The target is a cupin domain-containing protein from Pantoea.

Target sequence: MKPVLFTAQQQQDLSPWEPIASPLSEPCSMHRAAETEIAQYPGTSMGIWDCTPGIWRRGLMQREYCYFLSGHCFFTPDGGETLEIKAGDSIFFPQQTHGTWDVRETVRKAFFIMGDQPV

Starting nanobody, numbered sequentially along the chain: QVQLQESGGGSVQAGGSLKLSCAASGRTFSRLSVGWFRQAPGQDREFVATILYNGGTYYADSVKGRFTISRDNAKNTGYLQMNSLKPEDTAVYYCAAVSGNSGPLPEDYLYWGQGTQVTVSS

Predicted structure:
């Protein structure tokens, strides 16, 4: 198996802006991503993600590591304490995390989504 | 914009099988995560299964081992194979989709089909 390089040029190939599925505020947060899959590990990918200000609900199936490059936001897991996230912070999401995002300044994060279980 | 159209619903005896289809149009299907939800009368929509754009599959505990979610990106179609059906599986089944990763809640999906009825008789 070989390393997978995700170049700065590939990171500029961002998807169109799309509204968040479950907004709790107006105007609705918009998000976009550039992503590459790690074919050797099914369900695994890495990428760049942008999100504009807003409050919204999010559930995640897969474990995900994120490093925030810019912006300012909060994440409140259901039943848990609110986490403040600033540029330079990292966060790990366990599988099946549910919670509320409160994005105060447009964020950009690098993410790594870990495939859960080989079939 | 994505439009979703379910098909394959109907009536079946307990222990029987049905295969639901979810045809997508309007955007590249391979970038969509596809989920199936169901709603029985007087209840909230319940998560059934999701197949993520990257191939990961997830199931509600109540259907594990009996239902199989799959996709055919060439045909822009997702599938839910339902085996060993029980009367408790009677519901309207909804296909849902969102670009990129998703979760097990209805709020994790942006696009929705109109639903297809599944009825399981004793």

Every verdict on binding, like every structure, comes from prediction rather than measurement.

## Round 1

Is G103V + E107S predicted to enhance affinity, reduce it or leave it alone?

Result: Reduce it. In the starting CDR3, G103 grazes target G59, L60 and M61, while E107 forms a salt bridge with target R57. The variant cannot be placed reliably, so crowding by valine and loss of the charge pair are only possible explanations.

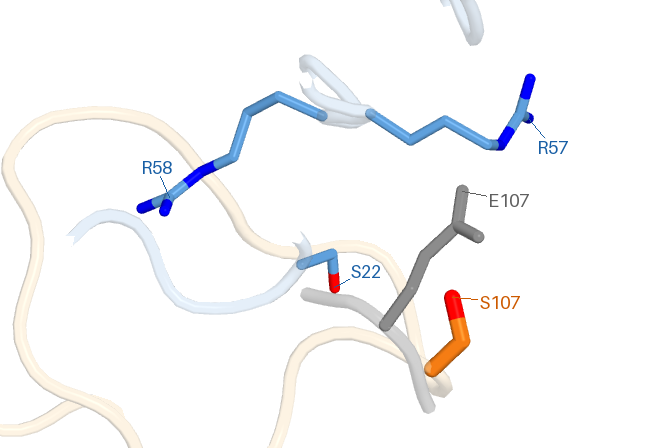
E107S near target S22, R57 and R58, with the old side chain gray, the new one orange and target residues blue. In every panel, a dashed line is a polar contact in that particular model; the discussion ignores those that don't recur across predictions.

## Round 2

Does predicted binding survive L105D + E107S intact?

Result: Yes, about intact. CDR3 gives up the leucine's packing against target H98 and the salt bridge to target R57. New contacts elsewhere, including binder Y111 against target E18, may compensate. The starting design remains the running best.

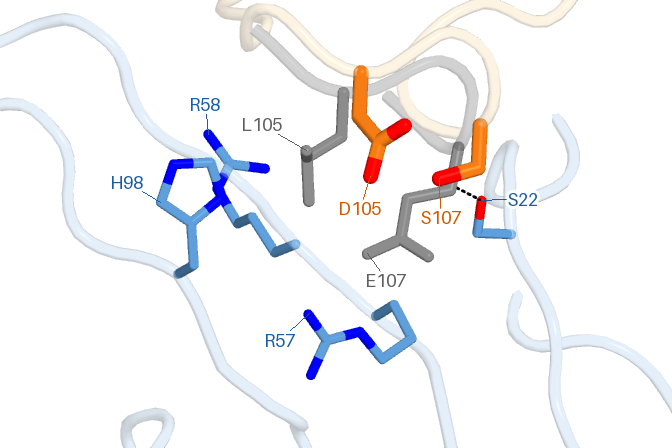
L105D + E107S with target S22, R57, R58 and H98.

## Round 3

Would S102D + P104T tighten or loosen the modelled grip?

Result: Neither, likely, and the pair is dropped. In CDR3, D102 still hydrogen-bonds to the backbone of target M61, and T104 stays against that methionine while losing target H98. The preserved hold on the methionine may explain the tolerance.

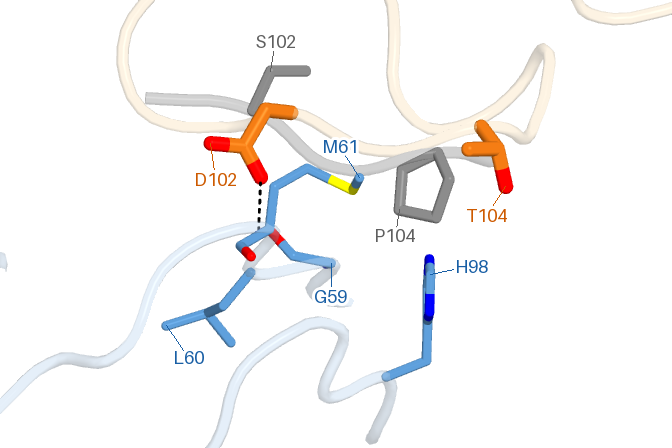
S102D + P104T beside target G59, L60, M61 and H98.

## Round 4

Would P104D make the binder better?

Result: Probably, yes, by prediction. The CDR3 proline rests against target M61 and H98. Aspartate keeps the methionine contact and adds a hydrogen bond to target Q96, which proline's side chain cannot make and which plausibly explains the gain. P104D joins the running best.

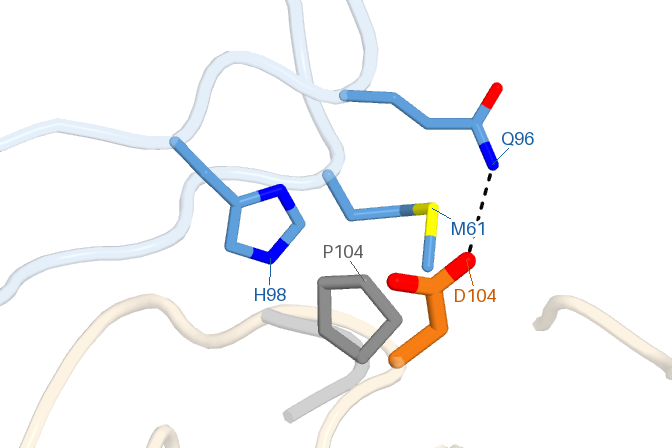
P104D with target M61, Q96 and H98.

## Round 5

Is N54Q + L110T affinity-enhancing, affinity-reducing or affinity-neutral?

Result: Affinity-reducing, as computed. N54 in CDR2 hydrogen-bonds to target G43 and Q62; glutamine, perhaps too long for that arrangement, lies against target E37 instead. In CDR3, T110 hardly reaches target A21, where leucine packs. Either loss could matter.

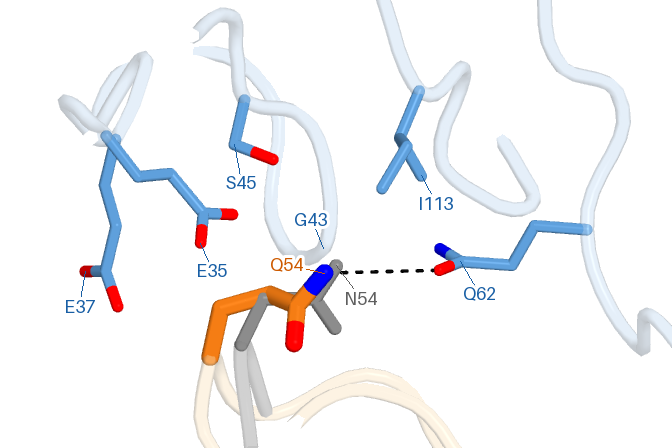
N54Q among target E37, G43, S45 and Q62.

## Round 6

Is binding expected to survive S99N intact?

Result: Yes, essentially unchanged. This CDR3 position trades a hydrogen bond to target E18 for simple packing against it, suggesting that the bond contributes little. The running best keeps serine.

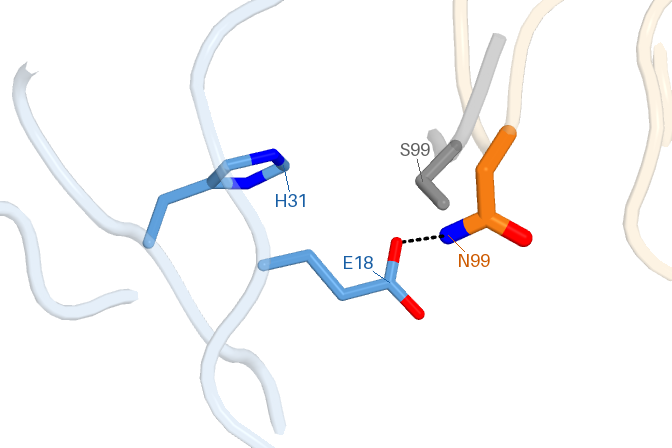
S99N beside target E18 and H31.

## Round 7

Would L110F tighten or loosen the predicted grip?

Result: Probably neither. Leucine and phenylalanine both rest against target A21 from CDR3, and the larger ring finds no additional partner. Leucine stays.

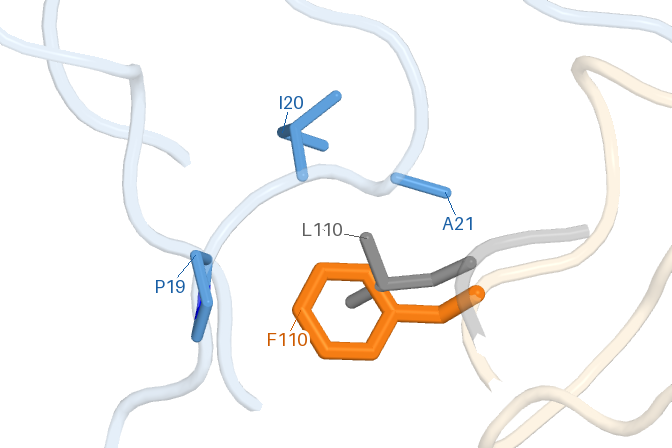
L110F near target P19, I20 and A21.

## Round 8

Would Y58S + D104E improve the binder?

Result: Probably not; the prediction looks worse. Y58 in CDR2 covers target M61, Q62 and D116 and hydrogen-bonds to the last, whereas serine reaches only the methionine. E104 keeps the bond to target Q96 but leaves target M61. Lost aromatic surface and the longer acid could each contribute.

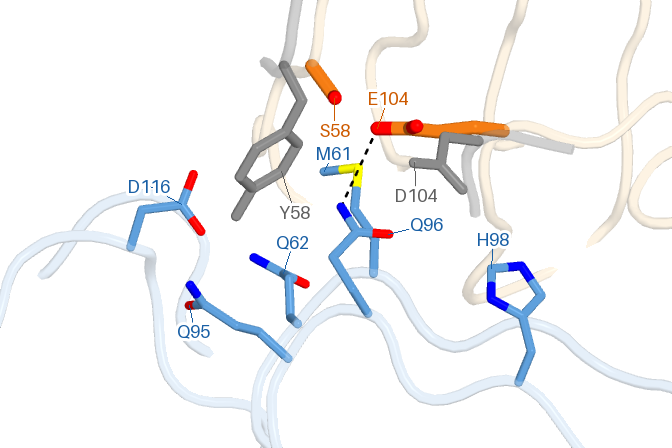
Y58S + D104E with target M61, Q62, Q96 and D116.

## Round 9

Does V98I + S102P + G103F raise, lower or preserve computed affinity?

Result: It lowers it sharply. In the running best's CDR3, V98 brushes target A21, S102 shares a backbone hydrogen bond with target M61, and G103 skims target G59. No dependable binding position emerges for the variant. Proline lacks a backbone hydrogen-bond donor and phenylalanine needs far more room than glycine, so either might disrupt the loop.

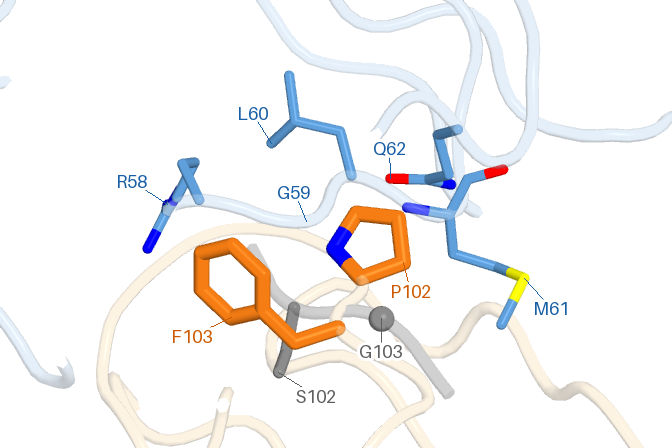
S102P + G103F laid onto the earlier design's pose, with target R58 through Q62.

## Round 10

Does modelled binding come through V34I + Y53S + L110K intact?

Result: Yes, and it improves. Position 34 in CDR1 has no lasting target contact either way. In CDR2, serine gives up the tyrosine's hydrogen bond to target E35, while neighbouring N54 gains contacts with target E37 and S45. K110's long side chain lies along target P19 as well as A21. No substitution can be credited separately, and all three enter the running best.

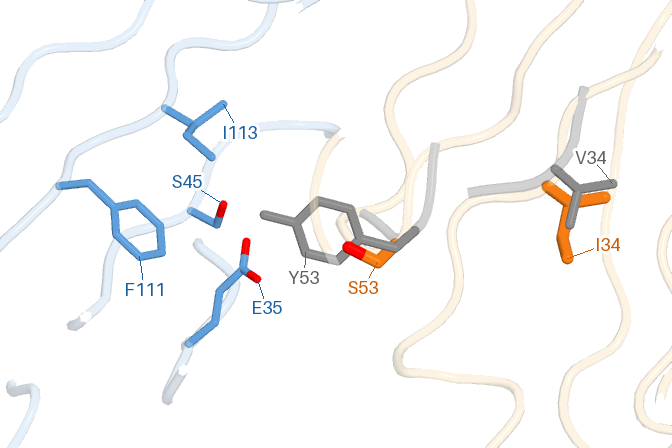
V34I + Y53S with target E35, S45, F111 and I113.

## Round 11

Would E107S alone tighten or loosen the grip on the target?

Result: Loosen it greatly, in the prediction. The salt bridge to target R57 becomes a hydrogen bond to its backbone, the binder shifts, and binder R27 loses its salt bridge to target E18. Since round 2 tolerates this substitution, its cost apparently depends on the surrounding sequence.

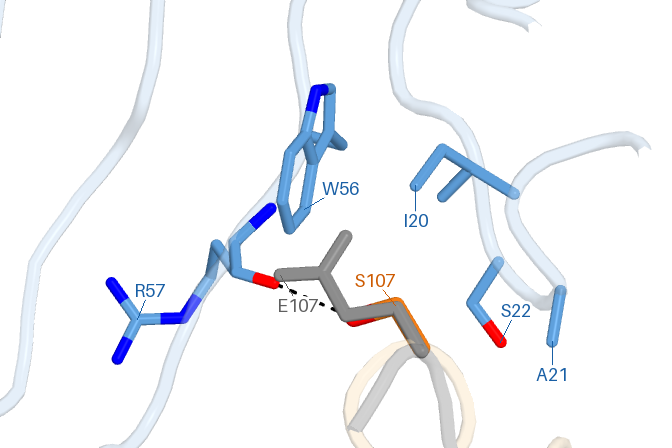
E107S near target A21, S22 and R57, with the old binder laid onto the new pose.

## Round 12

Would D108G make a better binder?

Result: Probably not; it is predicted to be worse. D108 in CDR3 sits against target G59 and hydrogen-bonds to its backbone, while glycine merely grazes target A21. Removing the side chain probably costs an anchor and may make the loop floppier.

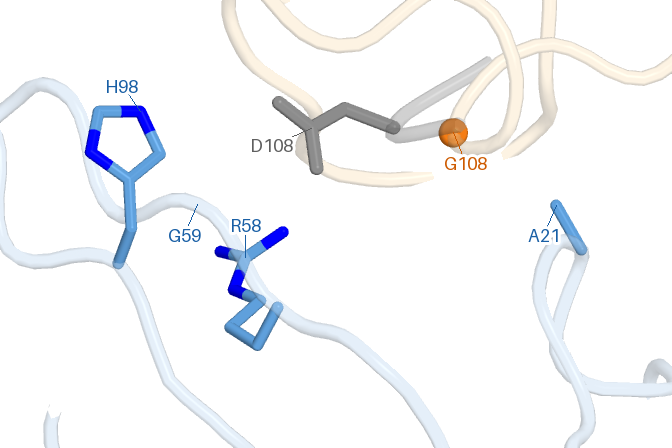
D108G with target A21, R58, G59 and H98.

## Round 13

How does R27Q + G103P + Y109V classify: affinity-enhancing, affinity-reducing or affinity-neutral?

Result: Strongly affinity-reducing, by prediction. Beforehand, R27 in CDR1 pairs with target E18, G103 bonds backbone to backbone with target G59, and Y109 in CDR3 scarcely meets target A21. The variant's placement is too uncertain to interpret. Proline may break the backbone pairing, though the other substitutions could share the blame.

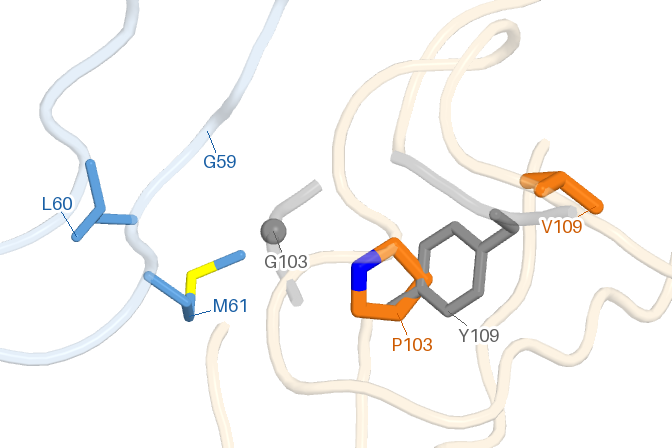
G103P + Y109V beside target G59, L60 and M61.

## Round 14

Does computed binding withstand N54D + S102Y?

Result: Yes, at about the same level. D54 loses the asparagine's hydrogen bonds and sits near the like charge of target E37. The binder shifts, and Y102 lies against target M61 and bonds to target Q62, possibly offsetting the loss. Neither substitution is kept.

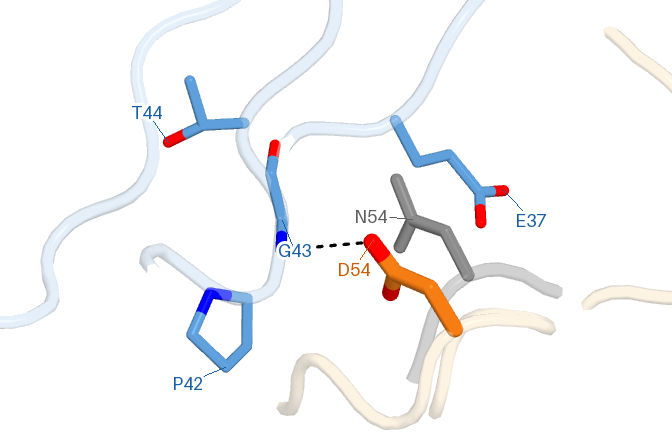
N54D near target E37 and G43, with the old binder laid onto the new pose.

## Round 15

Would R31H + N54Y + D108H tighten or loosen the expected grip?

Result: Loosen it, by a lot. R31 in CDR1 contacts target S15, N54 bonds to target G43, S45 and Q62, and D108 bonds to target G59. Bulky rings may not fit these polar sites, but there is no trustworthy model of the variant complex to show it.

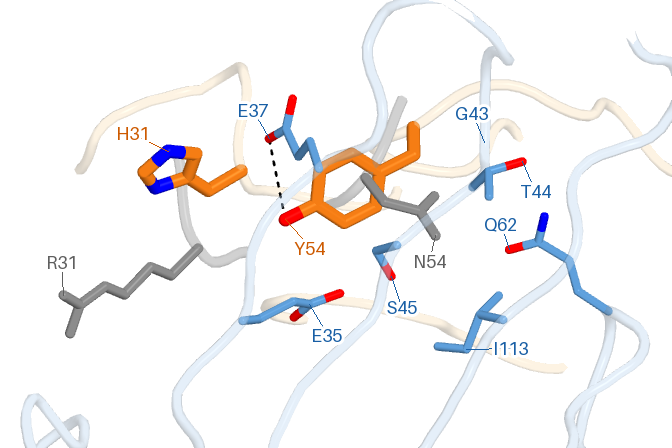
R31H + N54Y with target E37, G43, S45 and Q62.

## Round 16

Would Y58W + N101Y + D104R make the binder better?

Result: Probably not; it looks far worse in the prediction. W58 packs broadly but lacks the tyrosine's bond to target Q62. In CDR3, Y101 leans on target R58, losing the backbone bond there and contact with target L60 and I113. R104 loses the aspartate's bonds to target Q96 and H98. Binder S102 and G103 also lose their backbone pairing, suggesting that the enlarged loop no longer seats properly.

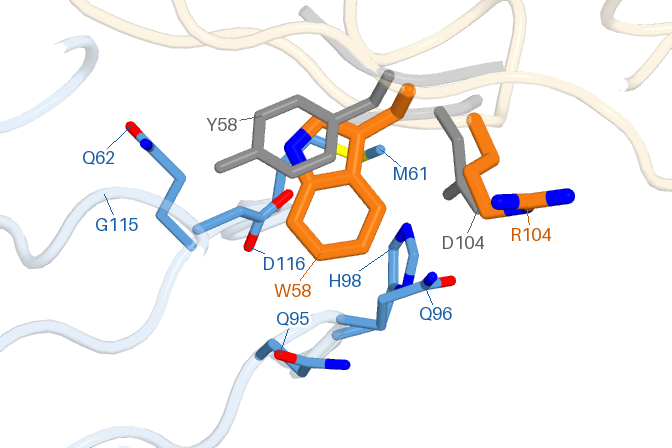
Y58W + D104R among target M61, Q62, Q95, Q96 and H98.

## Round 17

Is D104L expected to enhance affinity, reduce it or be neutral?

Result: Reduce it. Leucine touches target M61 and Q96, but its side chain cannot replace the hydrogen bonds to target Q96 and H98. Binder G103 also loses its bond to target G59. Packing alone seems a poor substitute for polar contacts here.

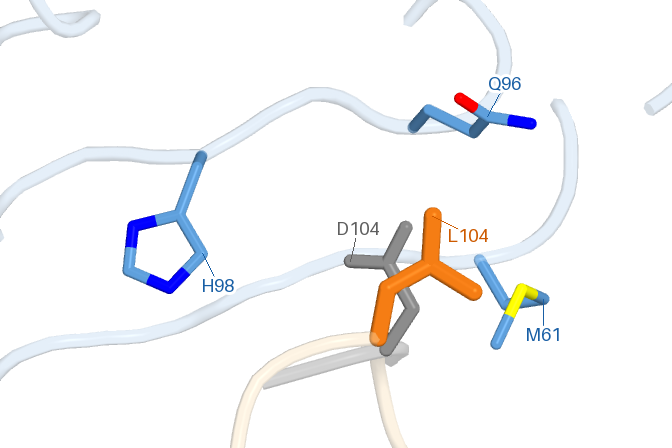
D104L beside target M61, Q96 and H98.

## Round 18

Does predicted binding survive F29Y + E107S intact?

Result: Yes, and it improves, so both join the running best. F29 in CDR1 has no stable target contact, but Y29 settles against target S15 and P16. S107 keeps a backbone bond to target S22 and loses the salt bridge to target R57, while binder R31 gains one with target E37. Only F29Y separates this variant from round 11, so tyrosine accounts for the reversal, perhaps by anchoring CDR1. Its effect without E107S is untested.

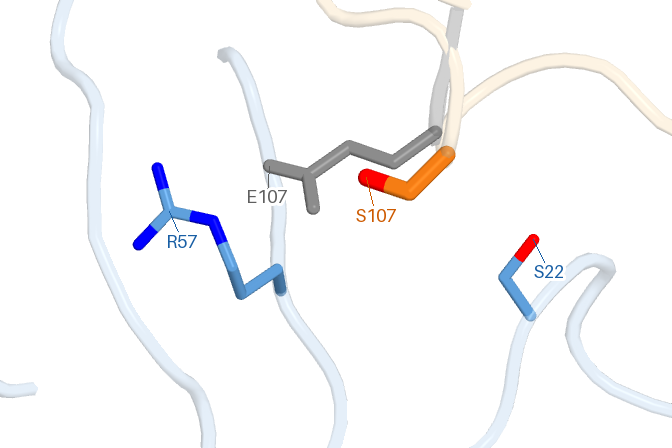
E107S with target S22 and R57.

## The final design

The overall best carries F29Y + V34I + Y53S + P104D + E107S + L110K. Its interface is modelled with confidence, and it is predicted to bind far better than the start.

Final sequence: QVQLQESGGGSVQAGGSLKLSCAASGRTYSRLSIGWFRQAPGQDREFVATILSNGGTYYADSVKGRFTISRDNAKNTGYLQMNSLKPEDTAVYYCAAVSGNSGDLPSDYKYWGQGTQVTVSS

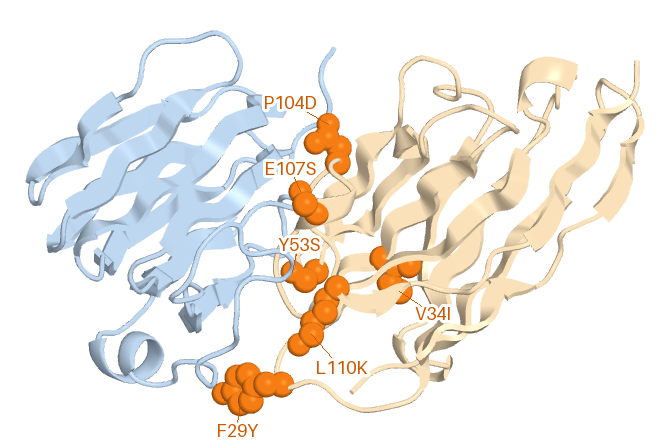
The whole final complex, target pale blue and binder pale orange, with side chains that differ from the start as orange spheres.

## What does this target want from a binder?

The predictions favor a CDR3 fitted closely along target R58 to M61, with short acids at binder positions 104 and 108. D104 combines packing against target M61 with hydrogen bonding to target Q96 or H98, and D108 holds the backbone of target G59. Single substitutions support both.

Evidence from combined substitutions favors a small, neutral amide at binder 54 for target G43, S45 and Q62, and tyrosine at binder 58 over target M61 and Q62. Tyrosine at binder 29 helps alongside S107, while positions 99 and 110 allow some variety.

The predictions argue against leucine at binder 104, glycine at 108, and removing the acid at 107 with no accompanying change. Longer side chains at 104 and replacements for G103 also look risky: every such variant fares worse, though always in company with other substitutions.